# Editing a minibinder against AbiGI

The target was AbiGI, an abortive infection protein from Bacillota; the sequence used may be one domain of it. Its site was a mostly helical surface near the C-terminus, combining nonpolar and aromatic side chains with glutamines and charged residues.

Target sequence: MLDMILARKLVIHMKSIEQLVDPSGVILTRDAEESGISKYALYAFLEKNSFEKVGQGIYVSPTAWADELYILSLRCPKGVISHDEALYHYGLIDREPLQRTITVYTGYSTSRLTRGGIKVFTVKKELLGLGKIVVSTSFGHNIPMYDMDRTICDLIRNRSRFEIQDYQMALQSYIRNKNKDLNKLMGYAKAFHVDAKVREYMEVML

Starting binder: NPSEPSEAYLEMAEKLDKLVKEAEKSGNKEAIRRAKTAQELYKLLYGFDDFPQSVLNAKMDSLISDIREQIKQ

Folding the sequences together gives this model.
């Protein structure tokens, strides 16, 4: 009798935990805690379904297409998705990046990111938030990313970090893009002390 | 992205190479930066349909003139 009652409770909890797994196959331990699910039930579910730990409190189904940008943003909450990823998001380049790309502040400990194959850029801490917005991934998750105009400022500031074909395509696509904001671009360029170079680019390209 | 450089490309590339060398000889750091930026822009924009060659060449000639005047001062 008691053993059957406990088994029935575990089955009920397993079904509740299944509802916490998002469409990309991600479950967060804090979401289970906030829903009142015991650690015992959560870890039994994770073990039974062979979920993989991909960061502190972050688990992914082995059969799902993981939202890699969302997972990166959860693992590095102080970072901003940038450069190659942002260029691709805005349709300024046509090739998906080989490496996920993030910007952190100077002095951030980056070794875990780079060992994980992440392309990392740094800026002064006071400039990290400049042009930061929230965008949706293809799975519908919200992540921090730089706006299109900050992304172009970053492109021109870091020319040597890009293949020439992507650099050319991004600049020409930006000029054609009706949503570009040259006032924002020049403001970002001034904050990074590259406004002379960016102005010279725009004067020729426009 | 021409598969083979045209005579027009080679003529402008040579002008820009000469300008960079003139700026470097002058020691004017801003002129050097401007000359190298002009060189970079020509390579990036040459041969693209959005940039008629006559317009691009006119913009480059104007930049060359301005930078040479800066070197003289």

All structures and changes in binding described here were computed, and none was checked by measurement.

The binder had 73 residues, so every residue numbered above 73 belongs to the target. Its second helix lay across Tyr167, Gln168, Tyr201 and Val204, the following loop reached Gln172, Arg176 and Met205, and its third helix met Val204. Each variant was made from, and compared with, the best design so far, called the incumbent.

## Lysine 43 to leucine, tyrosine 46 to glutamine

Lys43, in the binder's second helix, only grazed the target's Gln168, and Tyr46, in the loop, had no steady contact. Predicted binding was improved, and this variant became the incumbent. Both new side chains merely brushed Gln168. Asp49 gained a salt bridge to Arg176 while Glu40 lost one to Arg159, so the contacts offered no clear explanation.

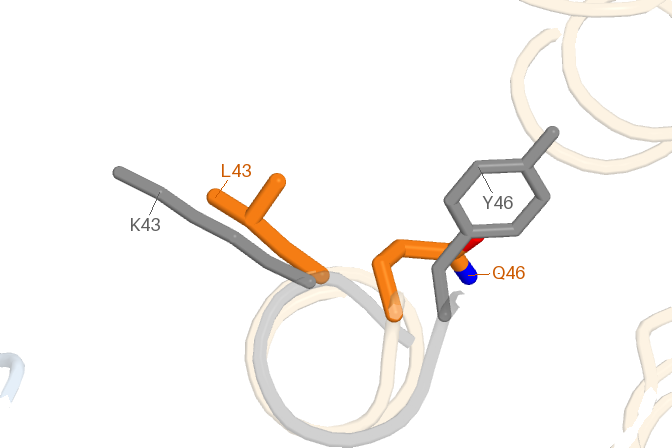
Lysine 43 to leucine and tyrosine 46 to glutamine, with no target residue near enough to draw; close-ups show old side chains in gray, new ones in orange and target residues in blue. These views use one predicted model apiece and draw its polar contacts as dashes; the text counts only contacts that most of the models share.

## Leucine 41 to phenylalanine, glutamine 46 to asparagine, phenylalanine 51 to leucine

Leu41, in the second helix, packed against Tyr201 and Val204. In the loop, Gln46 skimmed Gln168 and Phe51 covered Val204 and Met205. Predicted binding was greatly reduced. Phe41 additionally reached Glu200, Asn46 made no lasting contact, and Leu51 kept only Val204. Crowding at position 41 or poorer coverage of Met205 may have been responsible.

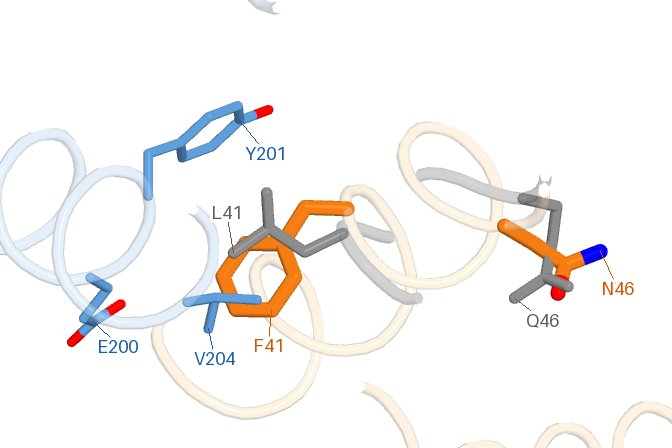
Leucine 41 to phenylalanine and glutamine 46 to asparagine, with target Glu200, Tyr201 and Val204.

## Phenylalanine 48 to tyrosine, aspartate 49 to glycine, lysine 59 to phenylalanine

The loop's Phe48 rested on Gln168 and Gln172, and Asp49 paired with Arg176. Lys59, in the third helix, hydrogen-bonded to the Val204 backbone. The variant's predicted binding was sharply reduced. Tyr48 bonded to the Met205 backbone, but Phe59 barely reached Val204, and both Gly49 and the unedited Asp50 lacked a bridge to Arg176. Glycine may also have loosened the loop.

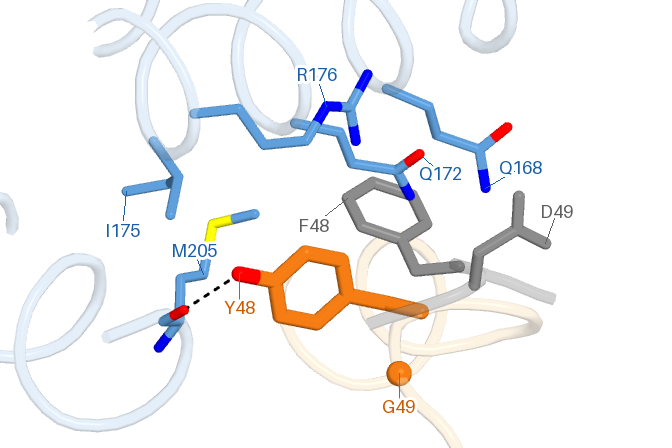
Phenylalanine 48 to tyrosine and aspartate 49 to glycine, with target Gln168, Gln172, Ile175, Arg176 and Met205.

## Glutamate 40 to phenylalanine, leucine 41 to methionine, aspartate 50 to leucine

In the second helix, Glu40 bridged to Lys197 and hydrogen-bonded to Tyr201, while Leu41 lay on Tyr201 and Val204. The loop's Asp50 paired with Arg176. Predicted binding was strongly reduced. Phe40 packed against Arg159, Ile164 and Tyr167, Met41 extended to Met205, and Leu50 made only glancing contacts. The added packing apparently could not replace the acids' polar interactions.

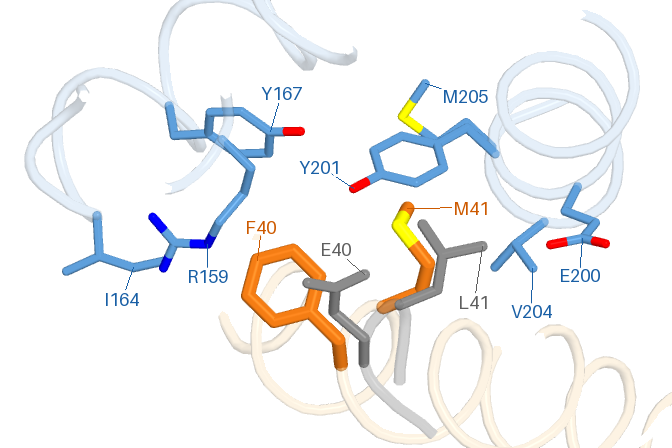
Glutamate 40 to phenylalanine and leucine 41 to methionine, with target residues including Arg159, Tyr167 and Tyr201.

## Glutamate 30 to lysine, phenylalanine 48 to tyrosine

Glu30, in the second helix, sat near the like-charged Glu200, and Phe48 lay against Gln168 and Gln172. Here predicted binding was much reduced. Lys30 found no steady partner, and Tyr48 kept both glutamines. Glu40 switched from Lys197 to Arg159, and Asp49 lost Arg176. The tyrosine hydroxyl may have disturbed the loop, although the charge reversal could also have contributed.

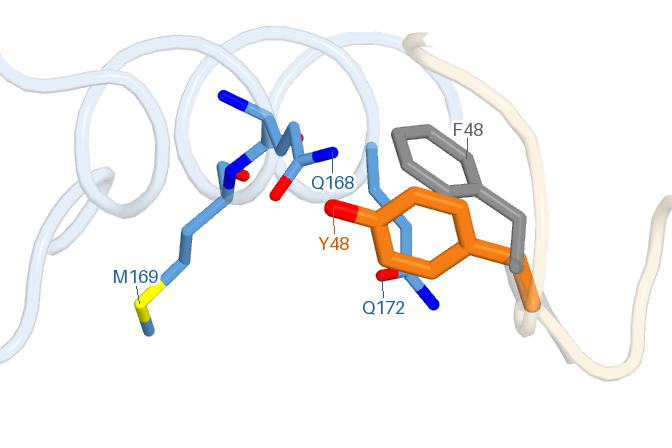
Phenylalanine 48 to tyrosine, with target Gln168, Met169 and Gln172.

## Phenylalanine 48 to tyrosine, phenylalanine 51 to aspartate

These loop rings covered Gln168 and Gln172, and Val204 and Met205, respectively. Predicted binding was reduced by a wide margin. Tyr48 kept Gln172 and bonded to the Met205 backbone, while Asp51 held no contact, plausibly because a carboxylate suits that nonpolar patch poorly. Every variant containing Tyr48 had fared badly, but none tested it alone.

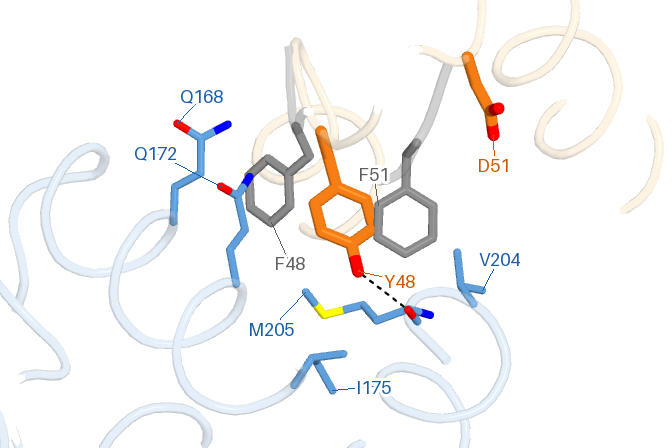
Phenylalanine 48 to tyrosine and phenylalanine 51 to aspartate, with target Gln168, Gln172, Ile175, Val204 and Met205.

## Leucine 45 to methionine, phenylalanine 48 to tryptophan, phenylalanine 51 to methionine

Leu45, late in the second helix, touched Met205. Phe48 still lay on Gln168 and Gln172, and Phe51 on Val204 and Met205. Together the edits improved predicted binding, giving a new incumbent. Met45 covered Val204 and Met205, Trp48 reached Leu171, Gln172 and Met205, and Met51 made only light contact. The nonpolar side chains may have fitted better as a group around Met205.

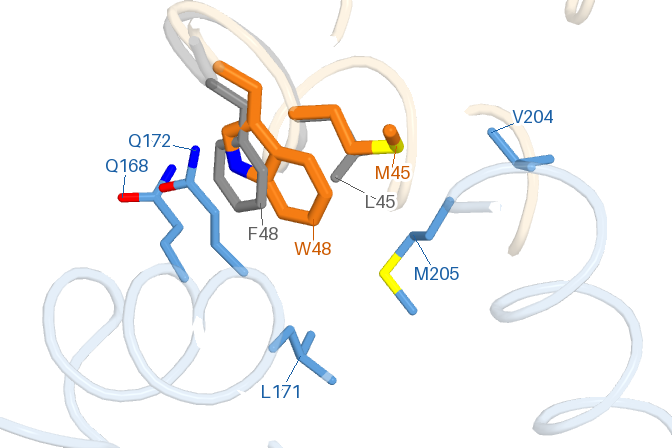
Phenylalanine 48 to tryptophan and leucine 45 to methionine, with target Gln168, Leu171, Gln172, Val204 and Met205.

## Leucine 41 to alanine, tryptophan 48 to phenylalanine

Leu41 sat against Tyr201 and Val204, and the loop's Trp48 against Leu171, Gln172 and Met205. Predicted binding was improved, and both edits were carried forward. Ala41 kept both partners despite its size, while the restored Phe48 now lay on Gln172, Ile175 and Arg176. Glu40 gained packing against Tyr201, and the Leu44 backbone bonded to Gln172. Less bulk may have let the helix settle closer.

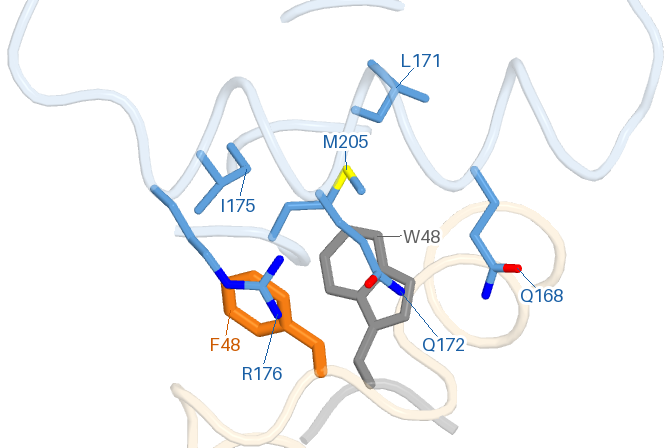
Tryptophan 48 to phenylalanine, with target residues including Gln172, Ile175 and Arg176.

## Arginine 34 to methionine, tyrosine 42 to phenylalanine

Both residues were in the second helix, Arg34 brushing Glu200 and Tyr42 brushing Val204. Predicted binding was essentially unchanged, and the incumbent stayed. The replacements made the same faint contacts, suggesting that neither the charge nor the hydroxyl contributed much.

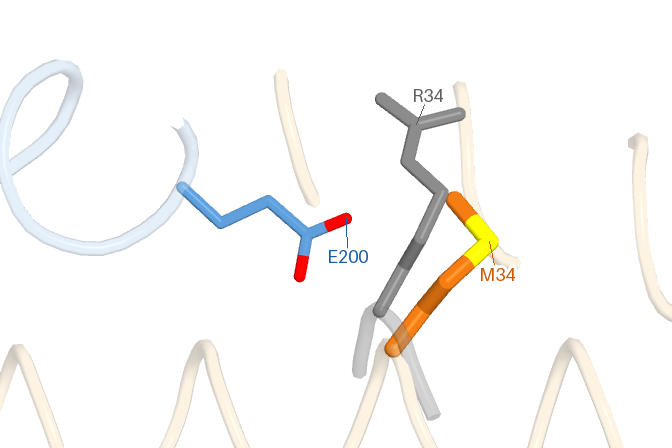
Arginine 34 to methionine, with target Glu200.

## Phenylalanine 48 to asparagine, leucine 56 to tyrosine

Phe48 spanned Gln172, Ile175 and Arg176, while Leu56, in the third helix, hardly touched Val204. This pair reduced predicted binding. Tyr56 packed against Val204 and bonded to its backbone, but Asn48 only skimmed Gln172 and Arg176. Losing the ring's broad surface probably outweighed the new contacts.

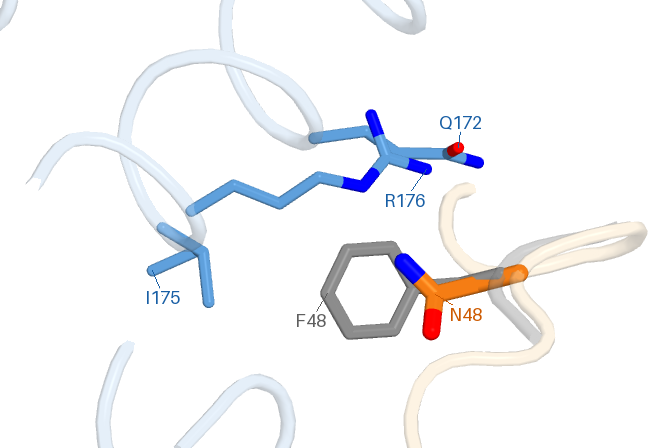
Phenylalanine 48 to asparagine, with target Gln172, Ile175 and Arg176.

## Alanine 38 to arginine, leucine 56 to valine

Ala38, in the second helix, and Leu56, in the third, each grazed Val204. Predicted binding was about the same, so neither edit was kept. Arg38 packed against Glu200 and Val204 and formed salt bridges with Glu200 and Glu203, while Val56 lost contact. Such bridges may barely repay the cost of displacing water from the charges.

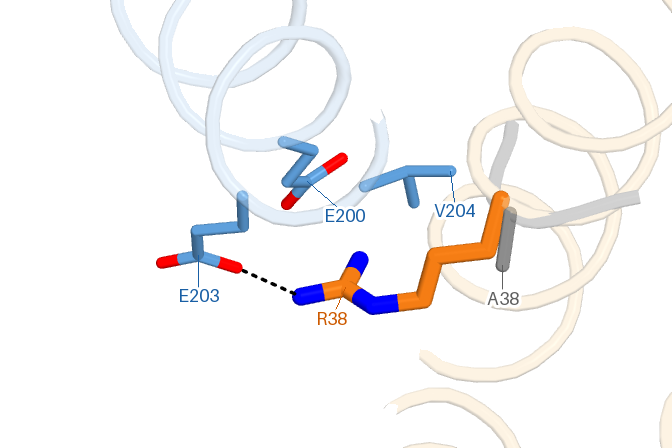
Alanine 38 to arginine, with target Glu200, Glu203 and Val204.

## Alanine 41 to asparagine, glutamine 46 to arginine, methionine 51 to tryptophan

Ala41 lay against Tyr201 and Val204. In the loop, Gln46 made backbone hydrogen bonds with Gln168 and Gln172, and Met51 packed on Leu206. Predicted binding was severely reduced. The binder could not be placed reliably, leaving no contacts to interpret. A polar amide at the close-packed position 41 was one possible cause.

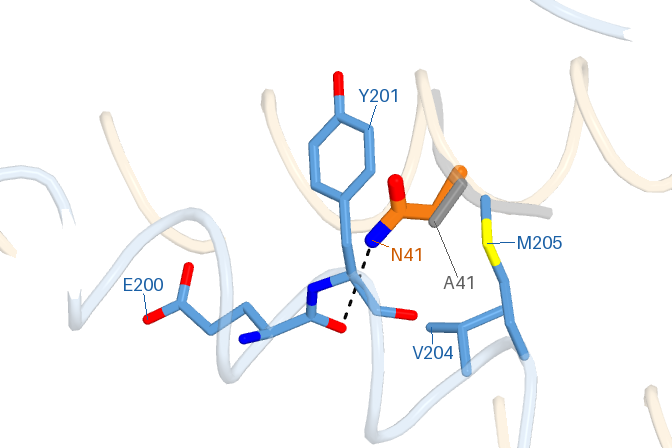
Alanine 41 to asparagine, with target Glu200, Tyr201, Val204 and Met205.

## Arginine 33 to leucine, aspartate 50 to tyrosine

Arg33, in the second helix, formed a salt bridge with Glu200, and the loop's Asp50 packed and paired with Arg176. The edits left predicted binding roughly unchanged and were not retained. Leu33 brushed Ala196 and Lys197, Tyr50 packed against Ile175, and Arg34 took over the bridge to Glu200. Both original bridges therefore seemed replaceable when other contacts compensated.

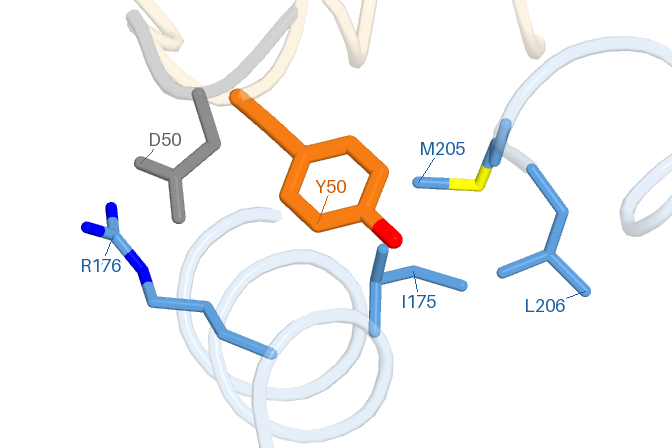
Aspartate 50 to tyrosine, with target Ile175, Arg176, Met205 and Leu206.

## Glycine 47 to leucine, phenylalanine 48 to proline

Within the loop, Gly47 lightly touched Gln172 and Arg176, and Phe48 covered both along with Ile175. Predicted binding was heavily reduced. Leu47 packed against Gln168 and Pro48 made a backbone hydrogen bond with Arg176, but the ring's packing vanished, as did Gln46's bond to Gln168. Both edits restrict backbone angles and may have reshaped the loop.

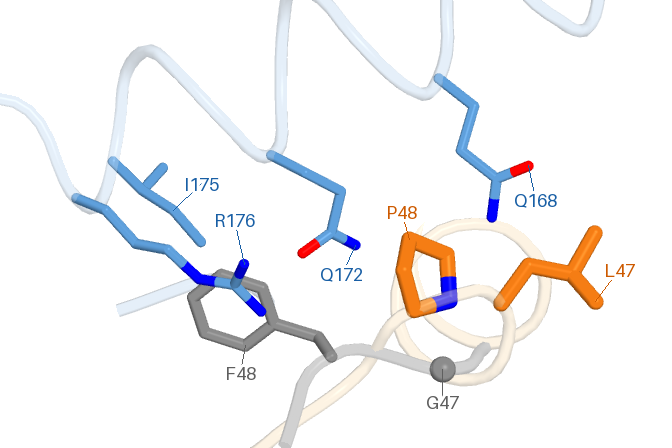
Glycine 47 to leucine and phenylalanine 48 to proline, with target Gln168, Gln172, Ile175 and Arg176.

## Threonine 37 to asparagine, glutamate 40 to alanine, methionine 60 to leucine

In the second helix, Thr37 rested on Glu200 and Tyr201, and Glu40 bridged to Arg159 while bonding and packing with Tyr201. The third helix's Met60 lay on Val204. A large reduction in predicted binding followed. The binder shifted, Asn37 bonded to Glu200, Ala40 kept only its Tyr201 packing, and Leu60 barely reached Val204. Removing the carboxylate may have freed the helix to slip.

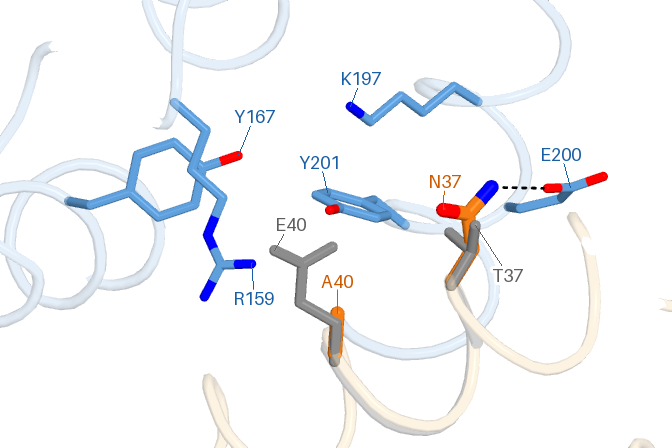
Threonine 37 to asparagine and glutamate 40 to alanine, with target residues including Arg159, Glu200 and Tyr201.

## Alanine 41 to leucine, leucine 56 to lysine

Ala41 contacted Tyr201 and Val204 from the second helix, and Leu56 skimmed Val204 from the third. Predicted binding was reduced. Leu41 kept the same partners, and Lys56 had none. Glu40 traded Arg159 for Lys197 and stopped packing against Tyr201, while Leu44 lost Tyr167. This suggested that bulk at position 41 displaced its neighbors, though Lys56 could have shared the blame.

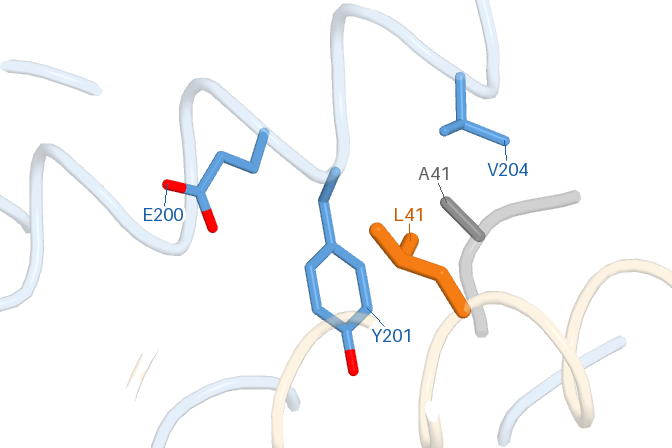
Alanine 41 to leucine, with target Glu200, Tyr201 and Val204.

## Leucine 44 to asparagine, methionine 60 to isoleucine

Leu44, in the second helix, nestled among Tyr167, Gln168, Tyr201 and Met205, with backbone hydrogen bonds to Gln168 and Gln172. Met60 packed against Val204. Predicted binding was reduced drastically. Asn44 kept Tyr167 and hydrogen-bonded to Tyr201 but lost the other partners, and Ile60 only grazed Val204. An amide probably filled this largely nonpolar pocket poorly.

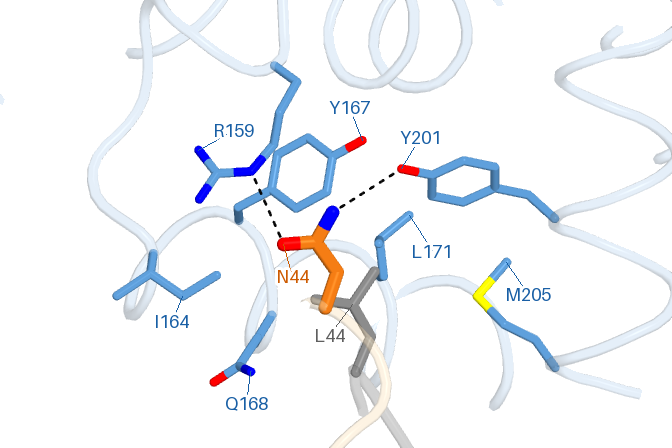
Leucine 44 to asparagine, with target residues including Tyr167, Gln168, Tyr201 and Met205.

## Glutamate 40 to lysine, phenylalanine 48 to isoleucine, aspartate 50 to threonine

From the second helix, Glu40 engaged Arg159 and Tyr201. In the loop, Phe48 covered Gln172, Ile175 and Arg176, and Asp50 paired with Arg176. Predicted binding was greatly reduced. Lys40 barely met Tyr201, Ile48 kept only Gln172, and Thr50 brushed Ile175 and Arg176. A positive charge near Arg159 and Lys197 was probably unfavorable, compounding the lost ring.

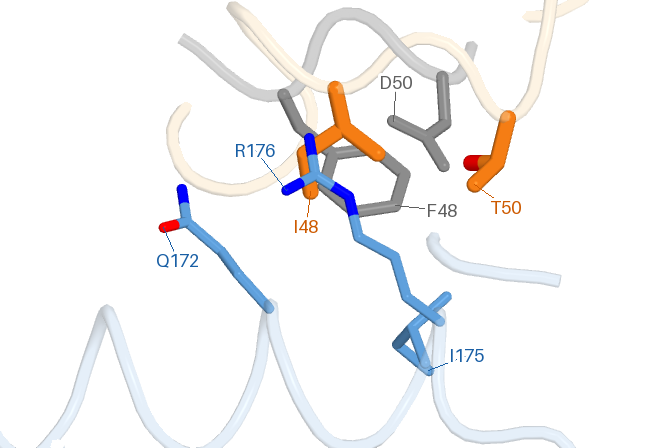
Phenylalanine 48 to isoleucine and aspartate 50 to threonine, with target Gln172, Ile175 and Arg176.

## The best design and what AbiGI wants

The best design came from the variant combining leucine 41 to alanine with tryptophan 48 to phenylalanine. It differed from the start at Ala41, Leu43, Met45, Gln46 and Met51. Its modelled interface was confident, and its predicted binding was greatly improved over the start.

Final binder: NPSEPSEAYLEMAEKLDKLVKEAEKSGNKEAIRRAKTAQEAYLLMQGFDDMPQSVLNAKMDSLISDIREQIKQ

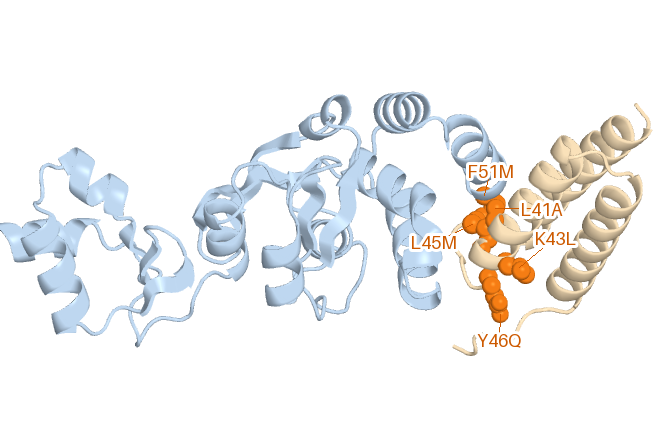
The final complex, with the target pale blue, the binder pale orange and side chains differing from the start as orange spheres.

Because edits always came in groups, preferences at single positions remained inferences. The predictions favored a second helix seated closely on the target's Tyr201 and Val204, with glutamate at 40 for Arg159 and Tyr201, a small alanine at 41, and leucine at 44 in the pocket between Tyr167 and Met205. Methionines at 45, 51 and 60 supplied nonpolar cover for Met205, Leu206 and Val204, respectively. In the loop, the predictions favored glycine at 47 and phenylalanine at 48, lying across Gln172, Ile175 and Arg176, although tryptophan also served at 48 in an earlier incumbent.

Positions 33, 34, 38, 42 and 50 tolerated some changes, and extra salt bridges to Glu200 and Glu203 brought no evident gain. The predictions argued against removing the acid at 40, adding bulk at 41, placing polar side chains at 41, 44 or 51, shortening methionine 60, or putting tyrosine or a nonaromatic residue at 48.